# Nanobody variants against a gammaproteobacterial thioesterase

The target is a thioesterase from Gammaproteobacteria: MDALGHLNNVVYYRYAETARIHYLEKLGMFNKQSFLVLAQASCKYILPVVYPETLQIGVRCKKIGTTSIVFEYLFYSQQQQKTVATAQAVVVNLDKETNKSKPWSEQQRQDVFALEQTVNHIPEH

The starting nanobody, numbered sequentially like the target: EVQLAESGGGLVEPGGSLRLSCAASGRDFSDYVMGWGRQAPGKQRELVATITPSGSTKYVDSVKGRFTISRDNAKNTVYLQMNSLKPEDTAVYYCNAFWPGGSGWFSLSWGQGTQVTVSS

This is the structural model for those sequences.
Amino acid sequence: MDALGHLNNVVYYRYAETARIHYLEKLGMFNKQSFLVLAQASCKYILPVVYPETLQIGVRCKKIGTTSIVFEYLFYSQQQQKTVATAQAVVVNLDKETNKSKPWSEQQRQDVFALEQTVNHIPEH
Amino acid sequence: EVQLAESGGGLVEPGGSLRLSCAASGRDFSDYVMGWGRQAPGKQRELVATITPSGSTKYVDSVKGRFTISRDNAKNTVYLQMNSLKPEDTAVYYCNAFWPGGSGWFSLSWGQGTQVTVSS
């Protein structure tokens, strides 16, 4: 909790990170030739959360670009029955050897669309 | 809705071992990524280990070589074998599951946690 007795902002980023890791592992996107870096993260706090509350975390690919994915997140409080925060994170595909951004392969792009189809969602592209 | 129930926590001396179990219900998780996290007093919850449907595993550096995650898809159960335990491993350990939540979203779910205390 922060100094005001609210859920610490770091906790939202930690939950988002965990959800993102699981997502990327489901797709098998950690490999020898690429390095995925967090280029940007933001969180919008809608309602205060005080201990103890149980949060459900939703995650999906909002947009897949040439070298990046924008993840979006919902944080839902079971106690309040409301979304209490939202977040976004931009992940960039870097070439491990050159340290420069590199395009997702066509297979990687198709894997994202196929995964998102299991929840009836189509990312921007 | 999915439910995750952890068990196997307890008090153990440094150097000892514990095996945690996580039973999943409400959904078959054989095709989803499962994991364990932990939260020590005064600290943020951290991911400890993950396991994919095919059995590929990853660990945070502080537990590599000491902890082993495994799964039994027929029982919808995930395990964390913890060896060479240290006082710094004292935490509430939470099972987690990544699954399609519906309505356009994937969900990350957590269990209620099981306490592991390592003290001399």

All structures and binding effects described here come from computational prediction, and none is an experimental finding.

## CDR3 against the target's helices and strands

Is binding to the target preserved, improved or reduced following P100M in the binder's CDR3?

Result: Reduced, according to the prediction, so the starting design remains the reference. P100 only grazes the target's helical T118 and V119, whereas methionine rests against both, and binder S107 gains a contact with target Q56. The added contacts do not explain the decline, though a long, flexible side chain may be costly to hold in place here.

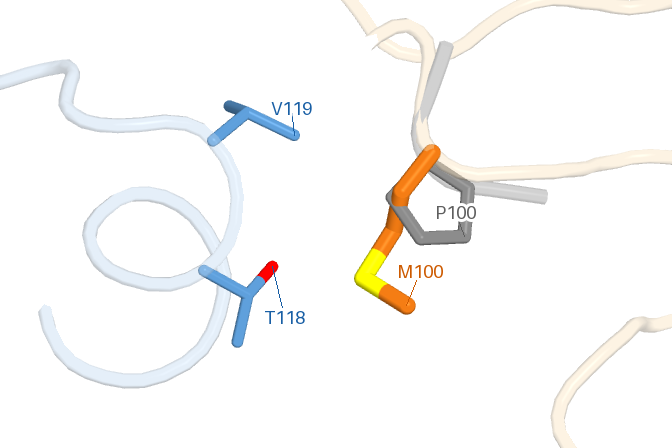
P100M beside target T118 and V119, with the old side chain gray, the new one orange and target residues blue, as in every close-up. Each close-up shows one of several predicted models, with close polar atoms joined by dashes; the text counts only contacts that most of the models share.

Is the interaction with the target likely to be reinforced by W105V in CDR3?

Result: No, it is likely undermined severely, and the change is dropped. W105 lies across two target strands, covering G58, V59 and R60 on one and E72, Y73 and L74 on the other. With valine, the model cannot place the binder reliably. A small branched side chain probably cannot replace the broad indole ring on this surface.

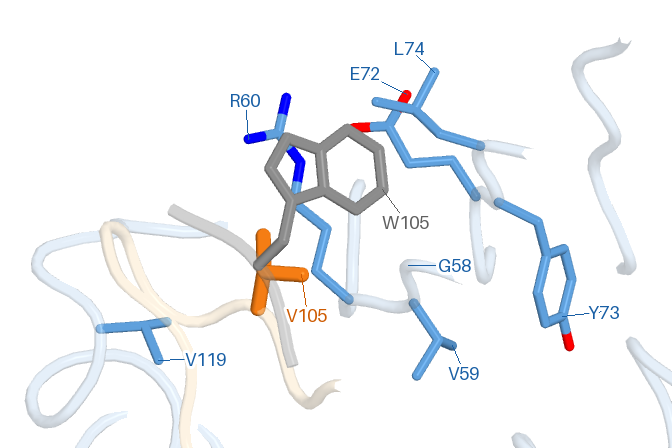
W105V laid onto the earlier design's pose, with target G58 to R60, E72 to L74 and V119.

Does the F98R variant, also in CDR3, bind more tightly or more loosely than the reference?

Result: Far more loosely, as modelled, so F98 stays. Its ring sits between the target's helical H22, Y23 and K26 and the strand residue V59. The arginine variant has no dependable binding pose. Putting a positive charge in this partly enclosed space, near K26, is a plausible cause.

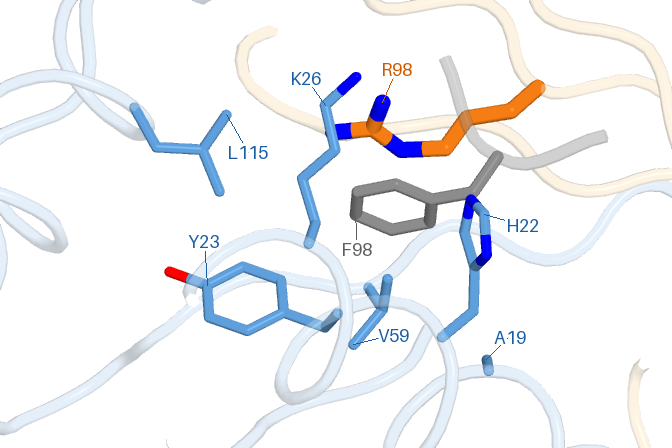
F98R among target A19, H22, Y23, K26, V59 and L115.

Does F98Y do anything to binding at all?

Result: Yes, it is predicted to weaken it greatly and is rejected. Tyrosine keeps the ring that fits against target H22, Y23, K26 and V59 and adds only a hydroxyl, yet the binder's placement again becomes uncertain. The site may lack either room for that hydroxyl or a hydrogen-bonding partner.

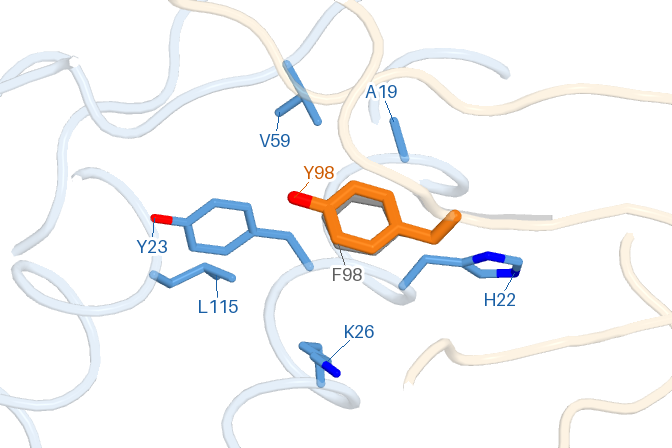
F98Y with target A19, H22, Y23, K26, V59 and L115 around it.

How does the CDR3 variant F106L bind compared with the reference?

Result: It is expected to bind much more weakly, so F106 is retained. The phenylalanine nestles against target Y23, L115, E116 and V119 while its backbone hydrogen-bonds to that of V59. Leucine yields no trustworthy pose. It is hydrophobic too, which suggests that the ring's size and flat shape matter.

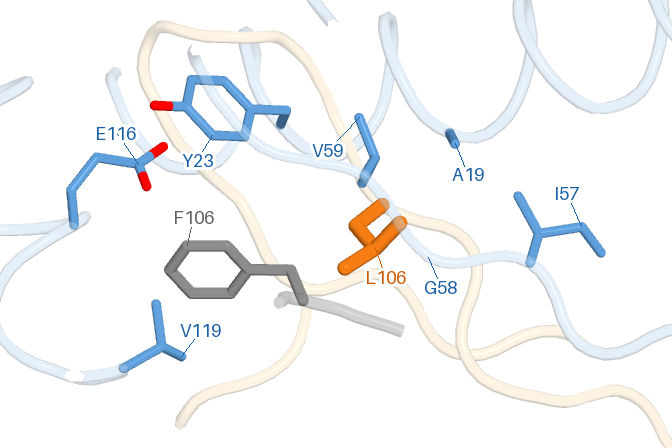
F106L placed on the earlier design's pose, near target A19, Y23, I57 to V59, E116 and V119.

## The helix around H22 and the neighbouring strand

Is binding preserved, improved or reduced following M34Q in CDR1?

Result: Preserved, in the model, and the reference is unchanged. Methionine and glutamine both make only glancing contact with target H22. The position seems too peripheral to the interface for the added polarity to matter.

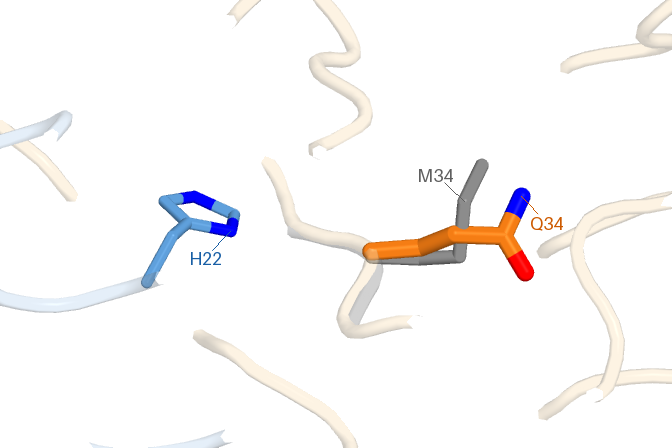
M34Q next to target H22.

Is the interaction likely to be reinforced by T50Y/G104P/S107F, which alters CDR2 and CDR3 together?

Result: Yes, likely reinforced, and this variant becomes the reference. T50 hardly reaches target H22 and E25, but tyrosine lies against I21, H22 and E25 and hydrogen-bonds to E25. Its ring and hydroxyl suit a helix face that mixes nonpolar and acidic groups. S107 only brushes target I57, whereas phenylalanine covers Q56, I57, G58 and L74 on the strands.

P104 gives up glycine's backbone hydrogen bonds to target R60 and V119 and touches H121 instead. Elsewhere, binder S103 bonds to the V119 backbone and L47 gains target T18 and H22, while binder V33 loses contact with E25, and K58 with E25 and F30. The larger aromatic surfaces may be helping, but no single change can be credited.

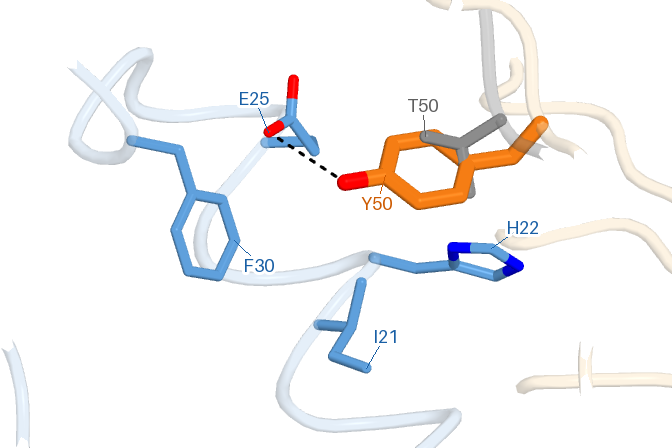
T50Y beside target I21, H22, E25 and F30.

Does the CDR3 variant L108I bind more tightly or more loosely than this reference?

Result: Much more loosely, by prediction, so leucine stays. Both isomers touch target T18, A19, H22 and I57 and keep a backbone hydrogen bond with I57. The only contact lost is between binder F107 and target L74, which hardly accounts for so large a drop. Branching next to the backbone may fit poorly between helix and strand.

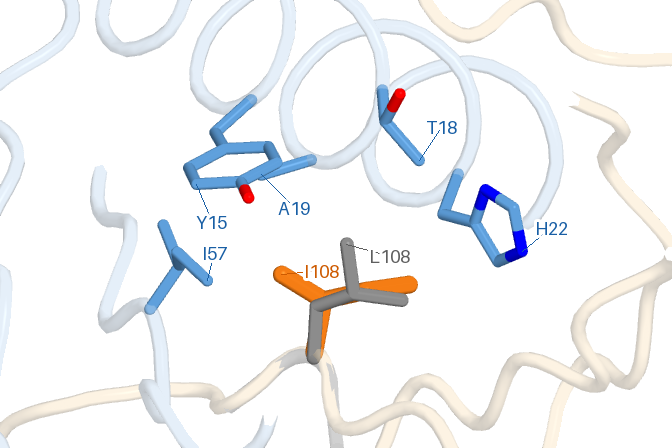
L108I with target Y15, T18, A19, H22 and I57.

Does Y50E/P100S/F107I do anything to binding at all?

Result: Yes, it weakens predicted binding, and none of these changes is carried forward. E50 touches and hydrogen-bonds to target H22, but it loses tyrosine's contact with I21 and bond to E25, and puts a negative charge near that glutamate. I107 keeps only Q56 from the strand patch under F107. S100, like proline, just skims target V119.

Binder K58 gains contact with E25, while T52 loses it and D31 loses its salt bridge to target K26. Charge repulsion and reduced strand coverage are both reasonable suspects, but this variant cannot separate them.

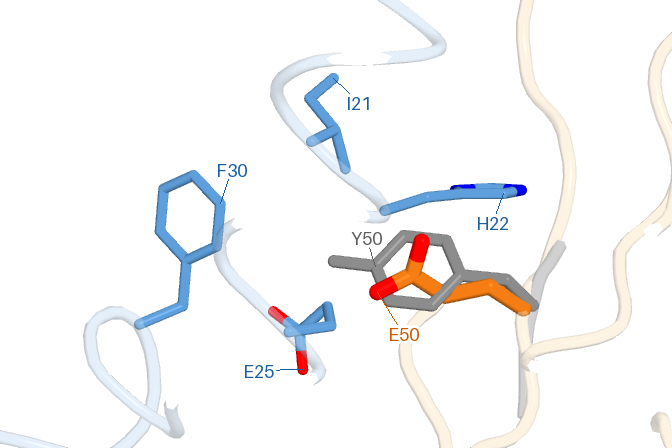
Y50E near target I21, H22, E25 and F30.

How does the CDR1 variant V33I bind compared with the reference?

Result: It is predicted to bind more tightly and becomes the new reference. Valine touches target H22 and K26, and isoleucine also reaches E25. Its extra carbon probably fills space along the nonpolar portions of these side chains. Binder Q44 gains contact with target R14, and the improvement comes despite the loss of the salt bridge from binder D31 to K26.

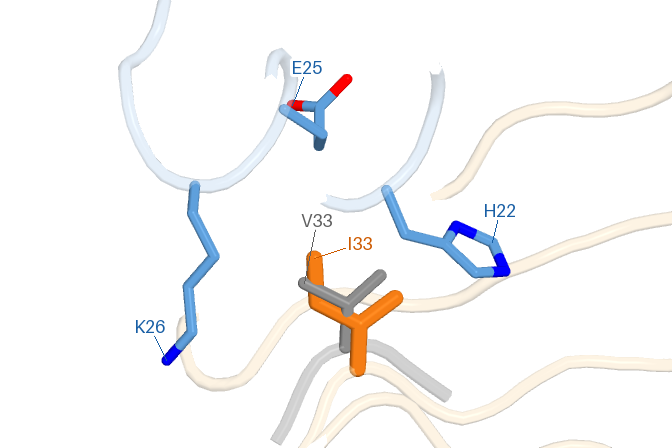
V33I against target H22, E25 and K26.

## The CDR3 loop and the surface around K26

Is binding preserved, improved or reduced following P104W?

Result: Sharply reduced in the prediction, so P104 is kept. Proline touches target H121, but tryptophan settles on G58 to R60 and E72 to L74, the patch that W105 covers in the reference. The pose shifts: binder W99 meets target Q56 and S103 hydrogen-bonds to R60, while framework Q44 loses target V10 and L47 loses I21 and H22. The new ring seems to pull the loop out of register, gaining local contacts at the expense of the overall fit.

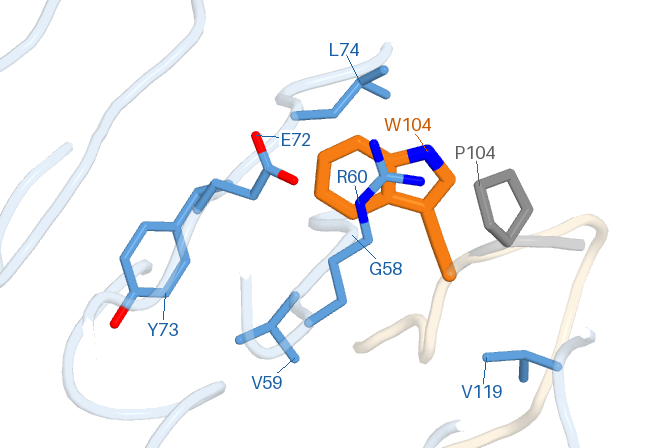
P104W with target G58 to R60, E72 to L74 and V119.

Is the interaction likely to be reinforced by P100T?

Result: Yes, likely reinforced, and the variant takes over as the reference. Threonine sits against target V119, which proline only grazes. Binder P104 gains a backbone hydrogen bond to target R60, while Q44 loses a hydrogen bond to R14. A small residue without proline's constraint may let the loop settle better, whereas the longer methionine brings no such benefit.

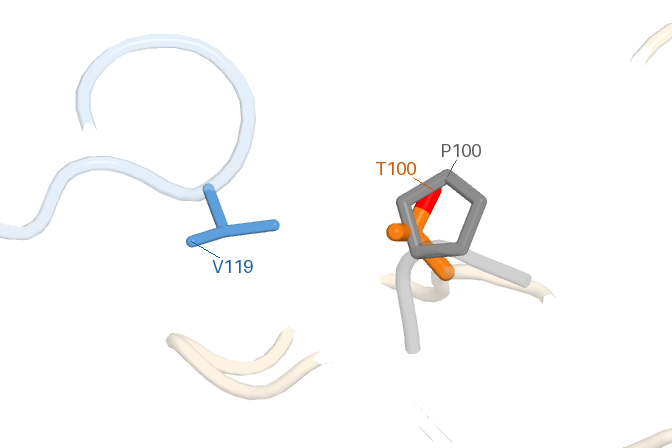
P100T beside target V119.

Does the F98L variant bind more tightly or more loosely than the reference?

Result: Far more loosely, the model predicts, and it is discarded. F98 now touches target A19 as well as H22, Y23, K26 and V59, but leucine holds no consistent contact. Binder L47 and Y50 also lose H22, and K58 loses a salt bridge to E25, although S103 gains a bond to the target's V119 backbone. Together with arginine and tyrosine, this points to a site closely matched to a plain phenyl ring.

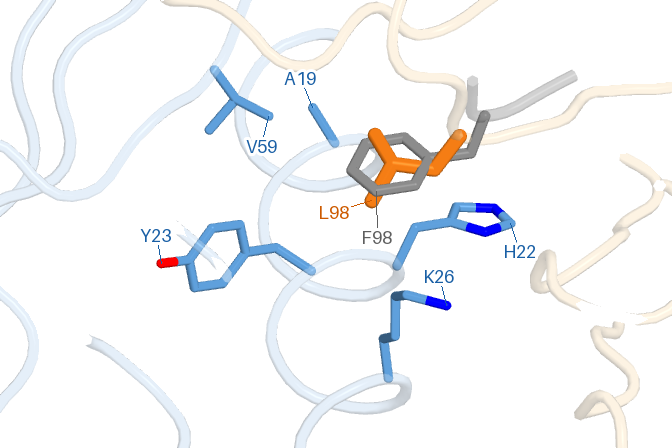
F98L among target A19, H22, Y23, K26 and V59.

Does T100S do anything to binding at all?

Result: Not really; it is predicted to be neutral, and T100 stays. Without the methyl group, serine only brushes target V119, and binder F106 loses contact with E116. Threonine's packing on V119 is therefore unlikely to be the main reason it does better than proline. Serine also looks an unlikely culprit in Y50E/P100S/F107I, although the background differs.

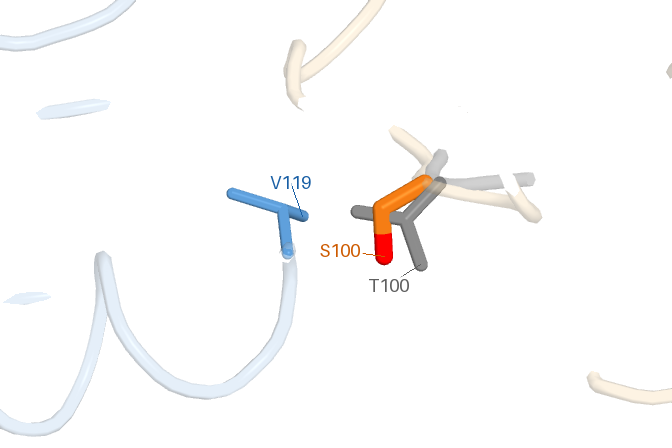
T100S next to target V119.

How does the P104I variant bind compared with the reference?

Result: It is computed to bind much more weakly, so proline remains. P104 accepts a hydrogen bond from target R60 through its backbone, while the isoleucine variant cannot be positioned with confidence. Glycine and proline both support the pose, and isoleucine and tryptophan both disturb it, which suggests that the loop needs a compact residue suited to turns.

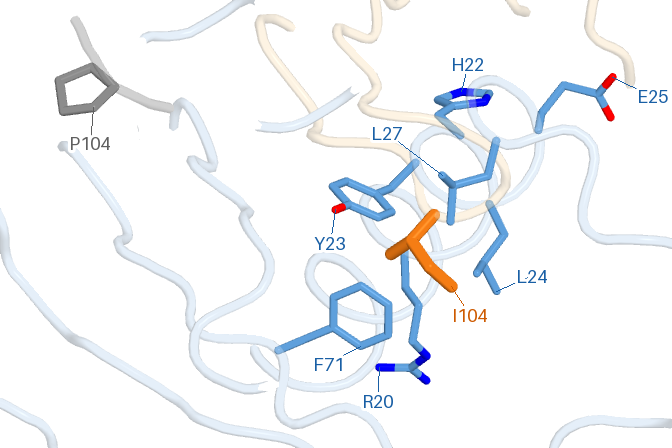
P104I overlaid on the earlier design's pose, with target R20, H22 to E25, L27 and F71.

Is binding preserved, improved or reduced following I33V?

Result: Reduced, as modelled, so I33 is retained. Valine keeps target H22 and K26 but loses E25. This mirrors V33I and supports the inference that the extra carbon is useful against this helix.

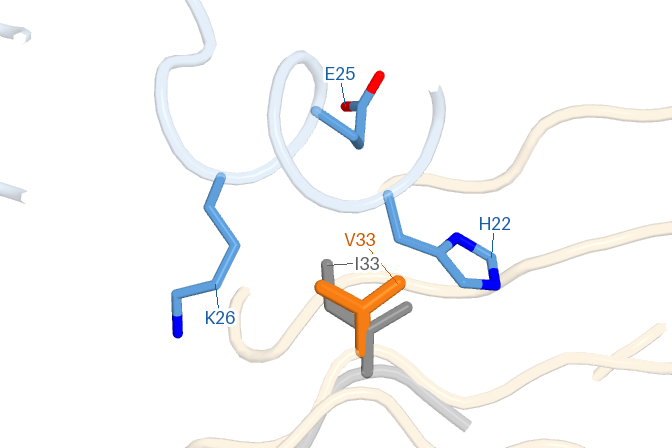
I33V beside target H22, E25 and K26.

## What this target wants from a binder

The best design carries V33I/T50Y/P100T/G104P/S107F and is predicted to bind far better than the start, with a confidently modelled interface.

Its sequence is: EVQLAESGGGLVEPGGSLRLSCAASGRDFSDYIMGWGRQAPGKQRELVAYITPSGSTKYVDSVKGRFTISRDNAKNTVYLQMNSLKPEDTAVYYCNAFWTGGSPWFFLSWGQGTQVTVSS

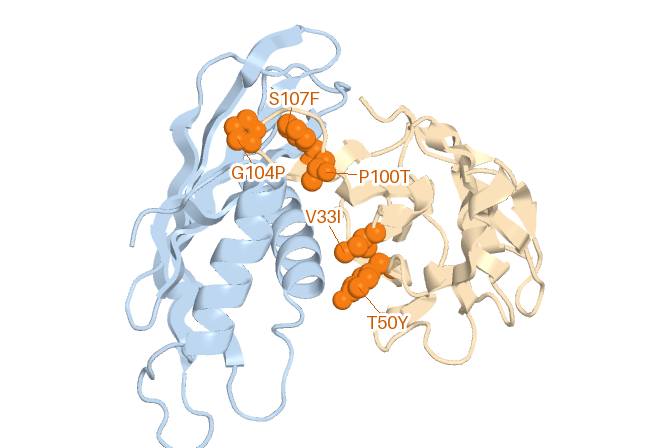
The whole complex, with the target pale blue, the binder pale orange and the side chains that differ from the start as orange spheres.

The predictions favor a binder anchored by closely fitting hydrophobic residues in CDR3. These are phenylalanine at 98 between the target's H22 helix and V59, tryptophan at 105 across the strands, phenylalanine at 106 against Y23 and the helix bearing V119, and leucine at 108 beside T18, A19 and I57. Binder residues 106 and 108 also form backbone hydrogen bonds with the target strand at V59 and I57.

Around this core, the models prefer isoleucine to valine at binder position 33, and a small residue such as threonine or serine at 100. Tyrosine at 50, bonded to target E25, and phenylalanine at 107, over Q56 and G58, belong to the favored combination, though neither is tested alone. The same holds for proline replacing glycine at 104. Position 34 accepts methionine or glutamine.

The predictions argue against even conservative replacement of the anchors, against bulky residues at 104 or methionine at 100 and, more tentatively, against a negative charge facing target E25. Extra contacts alone are a poor guide, since they can accompany weaker predicted binding.